Editing a nanobody against an OmpR/PhoB-type domain

The target is an OmpR/PhoB-type domain-containing protein.

Target sequence: MAVVMDETTTSLVFARWTLHGDGRLTGVEADIQLAPKEGHVLRLLLASGGALMTKDRLLELAWPRGEVADESLTRCIYSLRKHLRADKGFIKTIYGKGYRFTCPVRTGDQPRAVAHVCAVCGQASNVQS

Starting nanobody, numbered sequentially along the chain: DVQLVESGGGLVQAGGSLRLSCAASGFLFYIYDMYWGRQAPGKGREWVSGIDFDGSHTAYASSVKGRFTISRDNAKNTLYLQMNNLKPEDTALYYCAREDDDPHEYAYWGQGTQVTVSS

The two are predicted to dock like this:
């Protein structure tokens, strides 16, 4: 059940951001309730361990009935990048293939992880490997 | 109806420059990452350069880095590729492409514009 993943999963922390189990995305100056598909797509990217998440894989996991408008994944990525503002580069496009999340991610201990600076994931590289 | 129309190709001597344009219509251009690809005779398609939806992030194949510059103008729904210091191996049909989120991986790309670099 896709709903279970959004509401019962532990928090995921990356740099100054926390994605909560209920789809709330919080940061130092932000508290945003993501739309269900936005939250699901972000969670899939965060859980990937930095691996390439192909468009086909994201669509299969986030839209399991296979009904997808041409813009559905693109709109989710666009919205997520807008929410991340200066950190939008954490979602890196691998052109013709999909996306990669470039910042290390850890499981939150339920607490109020306030801010975590991602010293490793600078904006040094947008190279498509 | 989605359309991508490339232009600006032609015949040029080695060391020369060309600027390619790609006019987009029929979709919300400003939400899509875009890229240029090329296909030389008898070879498969090669990714050349990509650019994020707002132009803040670009990437290049190693064979063109330092010589080619991708850009976009979201107000004009147009993607560009400035090609400098052209080499005979750059000879190819150049096409722009929209990133696609269909599981069958539609590639929305135009008919392309031919670039021919004489030695």
């Amino acid at each position: 059940m896709a709903v279970v993943m959004d509401e019962t999963t532990t928090s995921l922390v990356f740099a100054r951001w926390t994605l909560h189990g209920d789809g709330r995305l919080t940061g130092v100056e932000a508290d945003i309730q993501l739309a269900p598909k936005e939250g699901h797509v972000l969670r899939l990217l965060l859980a990937s361990g930095g691996a390439l998440m192909t468009k086909d894989r994201l669509l299969e996991l986030a839209w399991p009935r296979g009904e997808v408008a041409d813009e559905s994944l693109t709109r989710c990525i666009y919205s997520l990048r807008k929410h991340l503002r200066a950190d939008k580069g954490f979602i890196k496009t691998i052109y013709g293939k999909g996306y990669r999340f470039t910042c290390p991610v850890r499981t939150g201990d339920q607490p109020r992880a306030v801010a975590h600076v991602c010293a490793v994931c600078g904006q040094a590289s947008n190279v498509q490997s | 109806d989605v359309q991508l129309v490339e232009s600006g190709g032609g015949l040029v001597q080695a060391g020369g420059s060309l600027r390619l344009s790609c006019a987009a219509s029929g979709f919300l251009f400003y939400i899509y990452d875009m890229y240029w690809g090329r296909q030389a005779p008898g070879k498969g398609r090669e990714w050349v350069s990509g650019i994020d939806f707002d132009g803040s992030h670009t990437a290049y194949a190693s064979s063109v880095k330092g010589r080619f510059t991708i850009s976009r103008d979201n107000a004009k729904n147009t993607l560009y590729l400035q090609m400098n210091n052209l080499k005979p191996e750059d000879t190819a049909l150049y096409y722009c492409a929209r990133e696609d989120d269909d599981p069958h991986e539609y590639a929305y790309w135009g008919q392309g514009t031919q670039v021919t670099v004489s030695s």

Every structure and binding effect described here is inferred by computation, and none has been measured.

1. What happens if the binder takes Y32K, D33E, D100N and E105T together? In CDR1, Y32 rests on target T74, while D33 forms a salt bridge with target R81 and a hydrogen bond with T93. In CDR3, the D100 backbone bonds to target K55, and E105 lies near the like-charged target D56. The calculation disfavors the set, so the starting design remains the parent. No reliable binding pose emerges, and the blame cannot be assigned to any one edit.

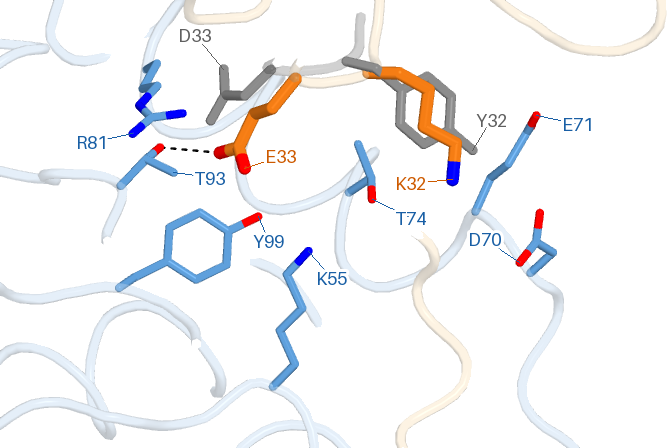
D33E and Y32K near target T74, R81 and T93, with old side chains gray, new ones orange and target residues blue. Each close-up shows one of several predicted models, with close polar atoms joined by dashes; the text goes by what most predictions agree on, which may be fewer bonds.

2. What does Y30E do in CDR1, where the tyrosine lies against target Y78? The calculation has no real preference, and the parent stays. The glutamate only grazes Y78, which suggests that the original aromatic contact contributes little.

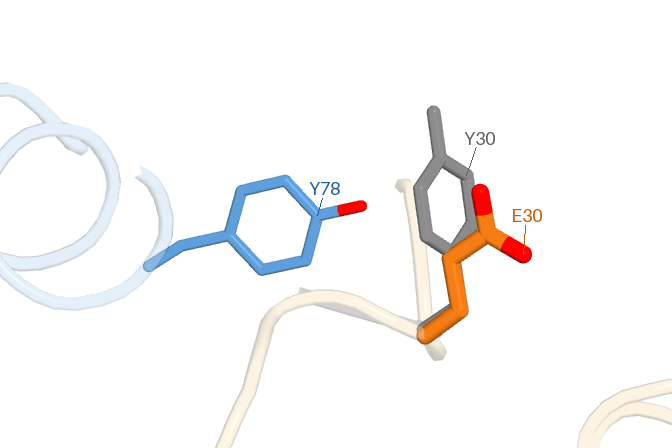
Y30E beside target Y78.

3. How does D101Y fare in CDR3? The aspartate sits against target E71 and L73 and hydrogen-bonds to the backbone of S72, L73 and T74, as well as to the T74 side chain. The edit is disfavored by the calculation and dropped. The binder can no longer be placed with confidence, perhaps because a bulky ring fits poorly where a small carboxylate nestled against the target helix.

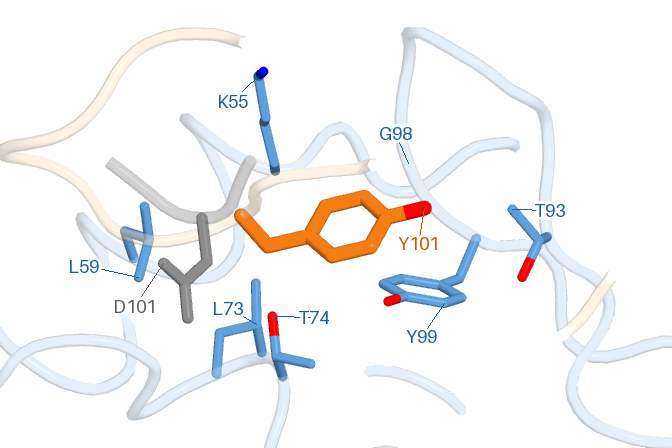
D101Y among target K55, L59, L73 and T74.

4. And what of D101H, which replaces the same aspartate bonded to target S72 through T74? It is neither favored nor disfavored to any clear degree, so the parent keeps D101. Histidine gives up those bonds to lean on target L59, and binder E99 stops packing against target K55. The aspartate's network thus seems replaceable, possibly because a ring smaller than tyrosine's can find a compensating contact.

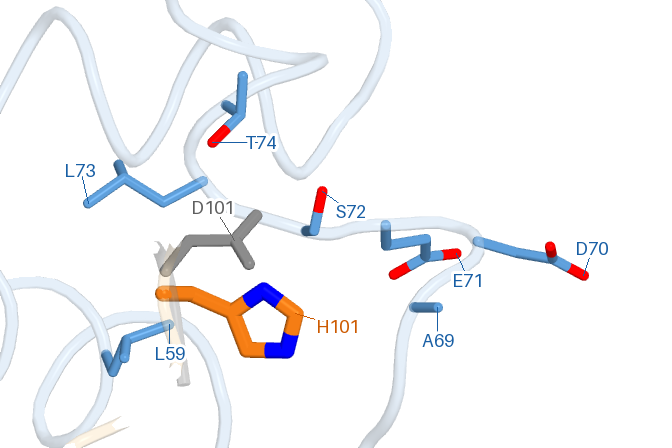
D101H with target L59 and the stretch from A69 to T74.

5. What comes of lengthening an acid in CDR2 with D52E? The aspartate hydrogen-bonds to target Y95 through both backbone and side chain. The calculation favors this edit, and it enters the parent. E52 keeps the backbone bond and trades the other for a salt bridge with target R81, which the extra methylene probably brings within reach. The gain comes even though binder E99 loses its packing and salt bridge with target K55.

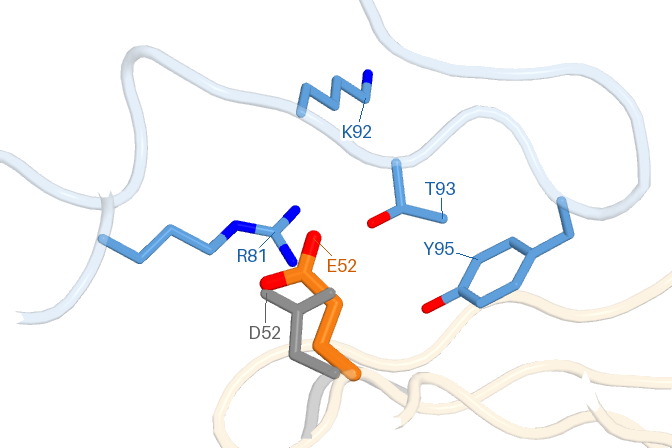
D52E with target R81, K92, T93 and Y95.

6. How does the same lengthening play out in CDR1, as D33E alone? Here the aspartate pairs with target R81 and both touches and hydrogen-bonds to T93. This edit is strongly disfavored, and D33 stays. The calculation finds no dependable pose. Since the charge is unchanged, geometry is the likely cause: an acid that already reaches its partners may have no room to grow.

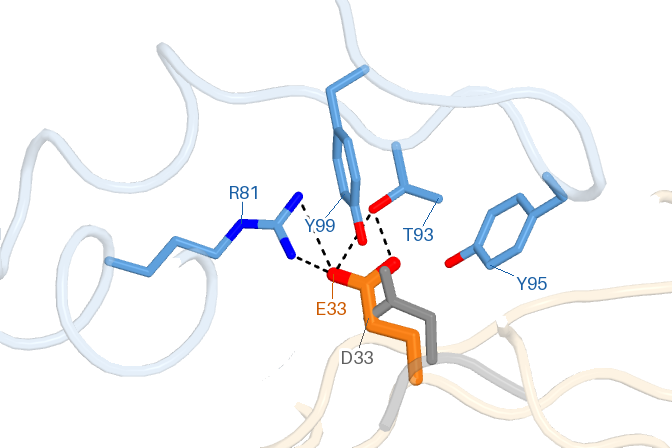
D33E with target R81, T93, Y95 and Y99.

7. Does H104G matter, given that this CDR3 histidine has no lasting contact with the target? The glycine is favored by the calculation and carried forward. Its backbone now hydrogen-bonds to that of target G96. Elsewhere, binder Y32 meets target E71 and binder E99 recovers its contacts with target K55, while binder D101 loses some packing against target S72. Removing the side chain may let the loop settle more comfortably on the target.

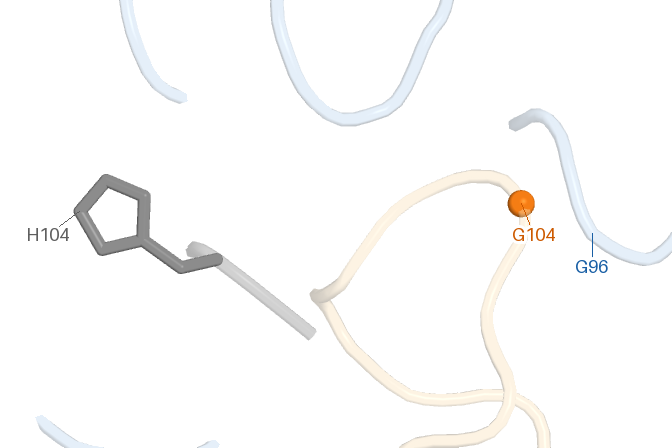
H104G near target G96, with the old binder laid onto the new pose.

8. With G104 in place, what follows from the reversal E52D? The glutamate now pairs with target R81 and hydrogen-bonds to the T93 backbone and to Y95. The calculation strongly disfavors going back, so E52 is kept. Aspartate bonds to Y95 but misses R81 and T93, and binder A59 takes up contact with target Y95 as binder Y35 loses it. This supports the idea that reach matters at position 52.

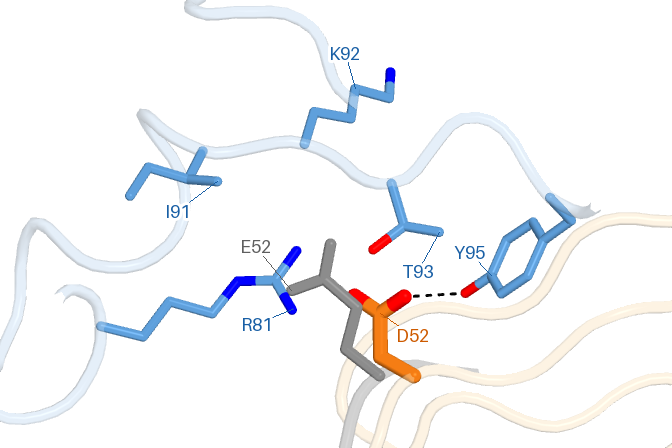
E52D with target R81, T93 and Y95.

9. What if E99R reverses a charge in CDR3? The glutamate lies against target K55, T93 and Y95, forming a salt bridge with K55 and a hydrogen bond to the G96 backbone. Arginine is heavily disfavored by the calculation, and the parent stands. R99 retains only packing against K55, and binder Y32 and D101 lose their contacts with target E71. Trial 5 gave up the K55 bridge and still gained, so the likelier problems are added bulk, a positive charge beside lysine and the lost G96 bond.

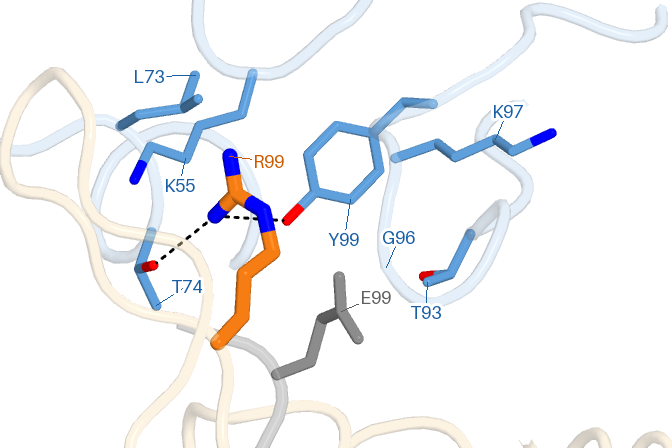
E99R among target K55, T93 and G96.

10. How do E52S, F53M, D100Y and D101I fare as a group? In the parent, E52 engages target R81, T93 and Y95, and F53 lies against target Y78, R81 and K88. The D100 backbone bonds to target K55, and D101 to target E71 through T74. The calculation strongly disfavors the combination, which is discarded. Without a trustworthy pose there are no new contacts to read. Removing the long acid at 52 is a plausible cause, but the other edits could contribute.

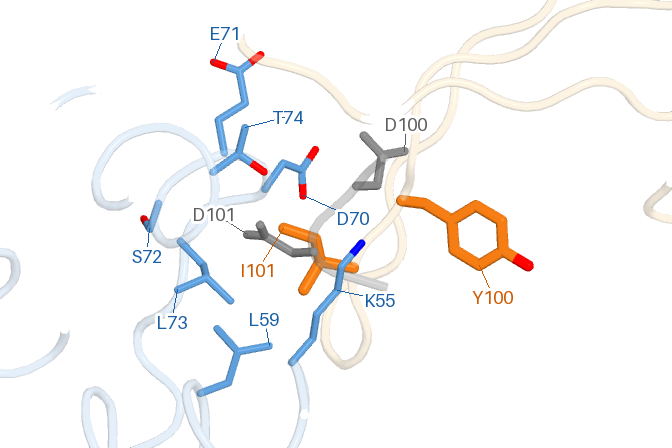
D101I and D100Y with target K55, L59 and D70 through T74.

11. What about L28T, Y32H, H57Q and D102T together? L28 only brushes target R75, Y32 rests on target E71 and T74, H57 in CDR2 skims target K92 and Y95, and the D102 backbone bonds to target K55. Strongly favored by the calculation, this design becomes the parent. T28 now hydrogen-bonds to R75, and H32 adds a hydrogen bond to E71 while keeping the old packing. Q57 hardly meets Y95, and T102 preserves the bond to K55. Binder R98 gains a salt bridge with target D70, and binder Y35 and E99 settle against target G96 as E99 lets go of K55. Better polar pairing along target D70 to R75 may explain the gain, though this trial cannot apportion the credit.

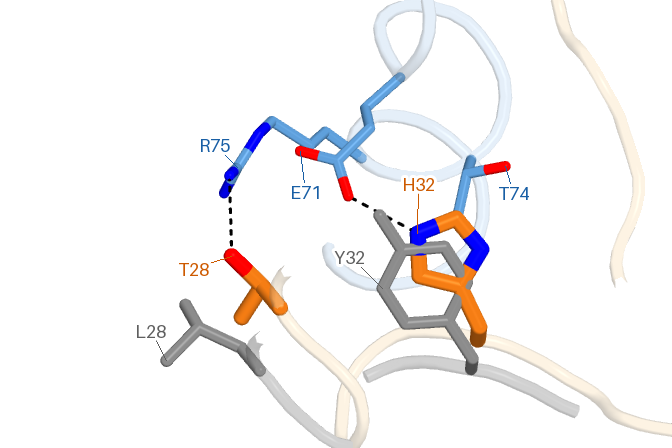
Y32H and L28T with target E71, T74 and R75.

12. Where do H32E, Y35E, E52T and D100Y lead? H32 contacts target E71 and T74, Y35 lies on target Y95 and G96, and E52 engages target R81, T93 and Y95. D100 bonds through its backbone to target K55 but sits near the like-charged D70. The set is strongly disfavored, and none of it is kept. The calculation yields no convincing pose. An acid facing E71, a missing aromatic ring and a side chain unable to form the R81 salt bridge are all possible causes.

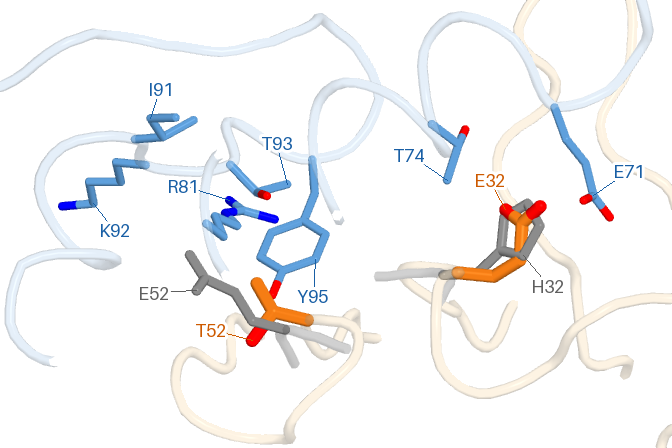
E52T and H32E with target E71, T74, R81, T93 and Y95.

13. What is the effect of D54Y in CDR2, where the aspartate forms a salt bridge with target K88? The calculation disfavors it, leaving D54 in the parent. Tyrosine still lies against K88, but a neutral ring apparently does not make up for the lost charge pair.

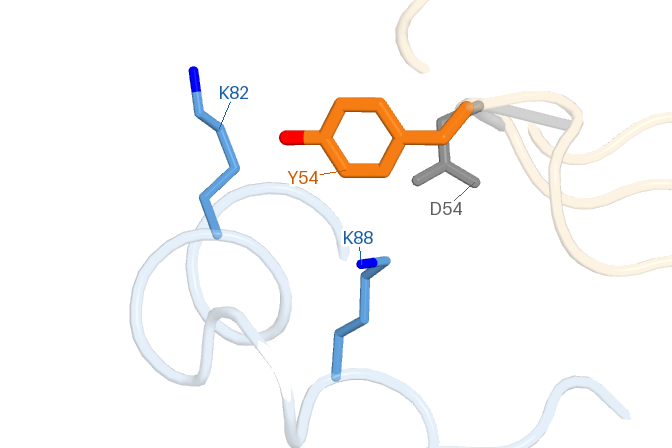
D54Y with target K82 and K88.

14. What happens when H32Y restores the original residue, replacing a histidine that touches target E71 and T74 and hydrogen-bonds to E71? The reversal is disfavored by the calculation, so H32 remains. Tyrosine keeps the packing without the hydrogen bond. Binder T28 picks up a bond to E71 instead, and binder D101 loses its packing against target D70. This isolates H32 as useful among the edits of trial 11, probably through its own bond to E71.

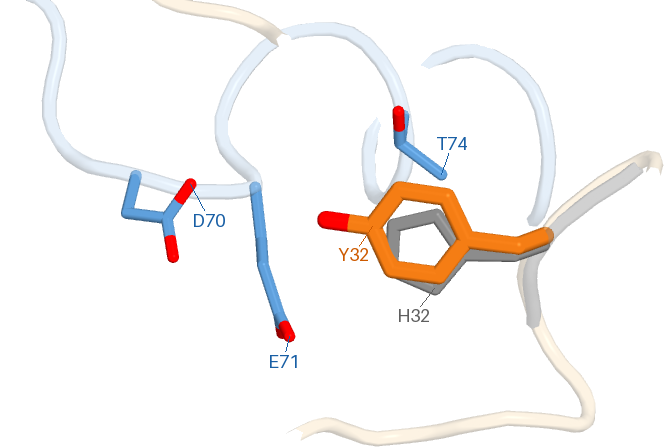
H32Y with target D70, E71 and T74.

15. How does T102W fare in CDR3, where the threonine bonds to target K55 through its backbone? The calculation disfavors it by a wide margin, and T102 stays. Tryptophan lies against target G96, and the backbone bond disappears. Binder Y35 and E99 lose their packing on G96, and binder R98 its salt bridge with target D70. The large ring seems to rearrange the interface, at a cost not repaid by new contacts from binder E99 to target K55 and T93, or from binder D54 to target K88.

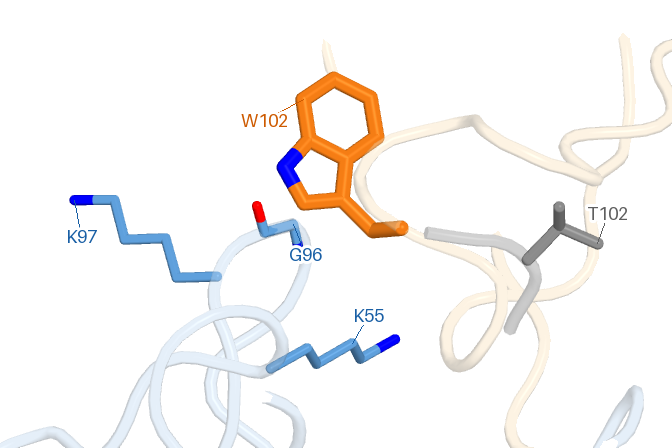
T102W near target K55, G96 and K97, with the old binder laid onto the new pose.

The best design overall is that of trial 11, which the calculation strongly favors over the start and models with a confident interface. It carries L28T, Y32H, D52E, H57Q, D102T and H104G.

Final sequence: DVQLVESGGGLVQAGGSLRLSCAASGFTFYIHDMYWGRQAPGKGREWVSGIEFDGSQTAYASSVKGRFTISRDNAKNTLYLQMNNLKPEDTALYYCAREDDTPGEYAYWGQGTQVTVSS

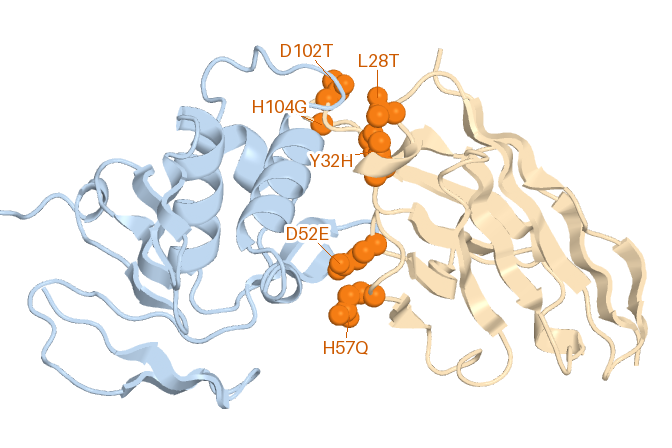
The whole final complex, with the target pale blue, the binder pale orange and side chains that differ from the start as orange spheres.

So what does this target want from a binder? The predictions favor acids of suitable length facing its basic residues: a short D33 and a longer E52 at target R81 and T93, and D54 at target K88. They also favor histidine at binder position 32, bonding to target E71. In the final model, binder T28 bonds to target R75 and binder R98 pairs with target D70 and E71. Binder I31 and F53 cover target Y78, while binder Y35 and W47 cover target Y95, though no trial tests any of these positions alone.

In CDR3, the predictions favor glutamate over arginine at 99, a compact residue at 102 whose backbone can reach target K55, and glycine at 104, which in the final model bonds to target D56. Binder D101 hugs target S72 through T74, but histidine there is tolerated in the starting design, as is glutamate at binder position 30. The calculation weighs against lengthening D33, shortening E52, reversing the charge at 99, and placing large aromatic side chains at 54, 101 or 102.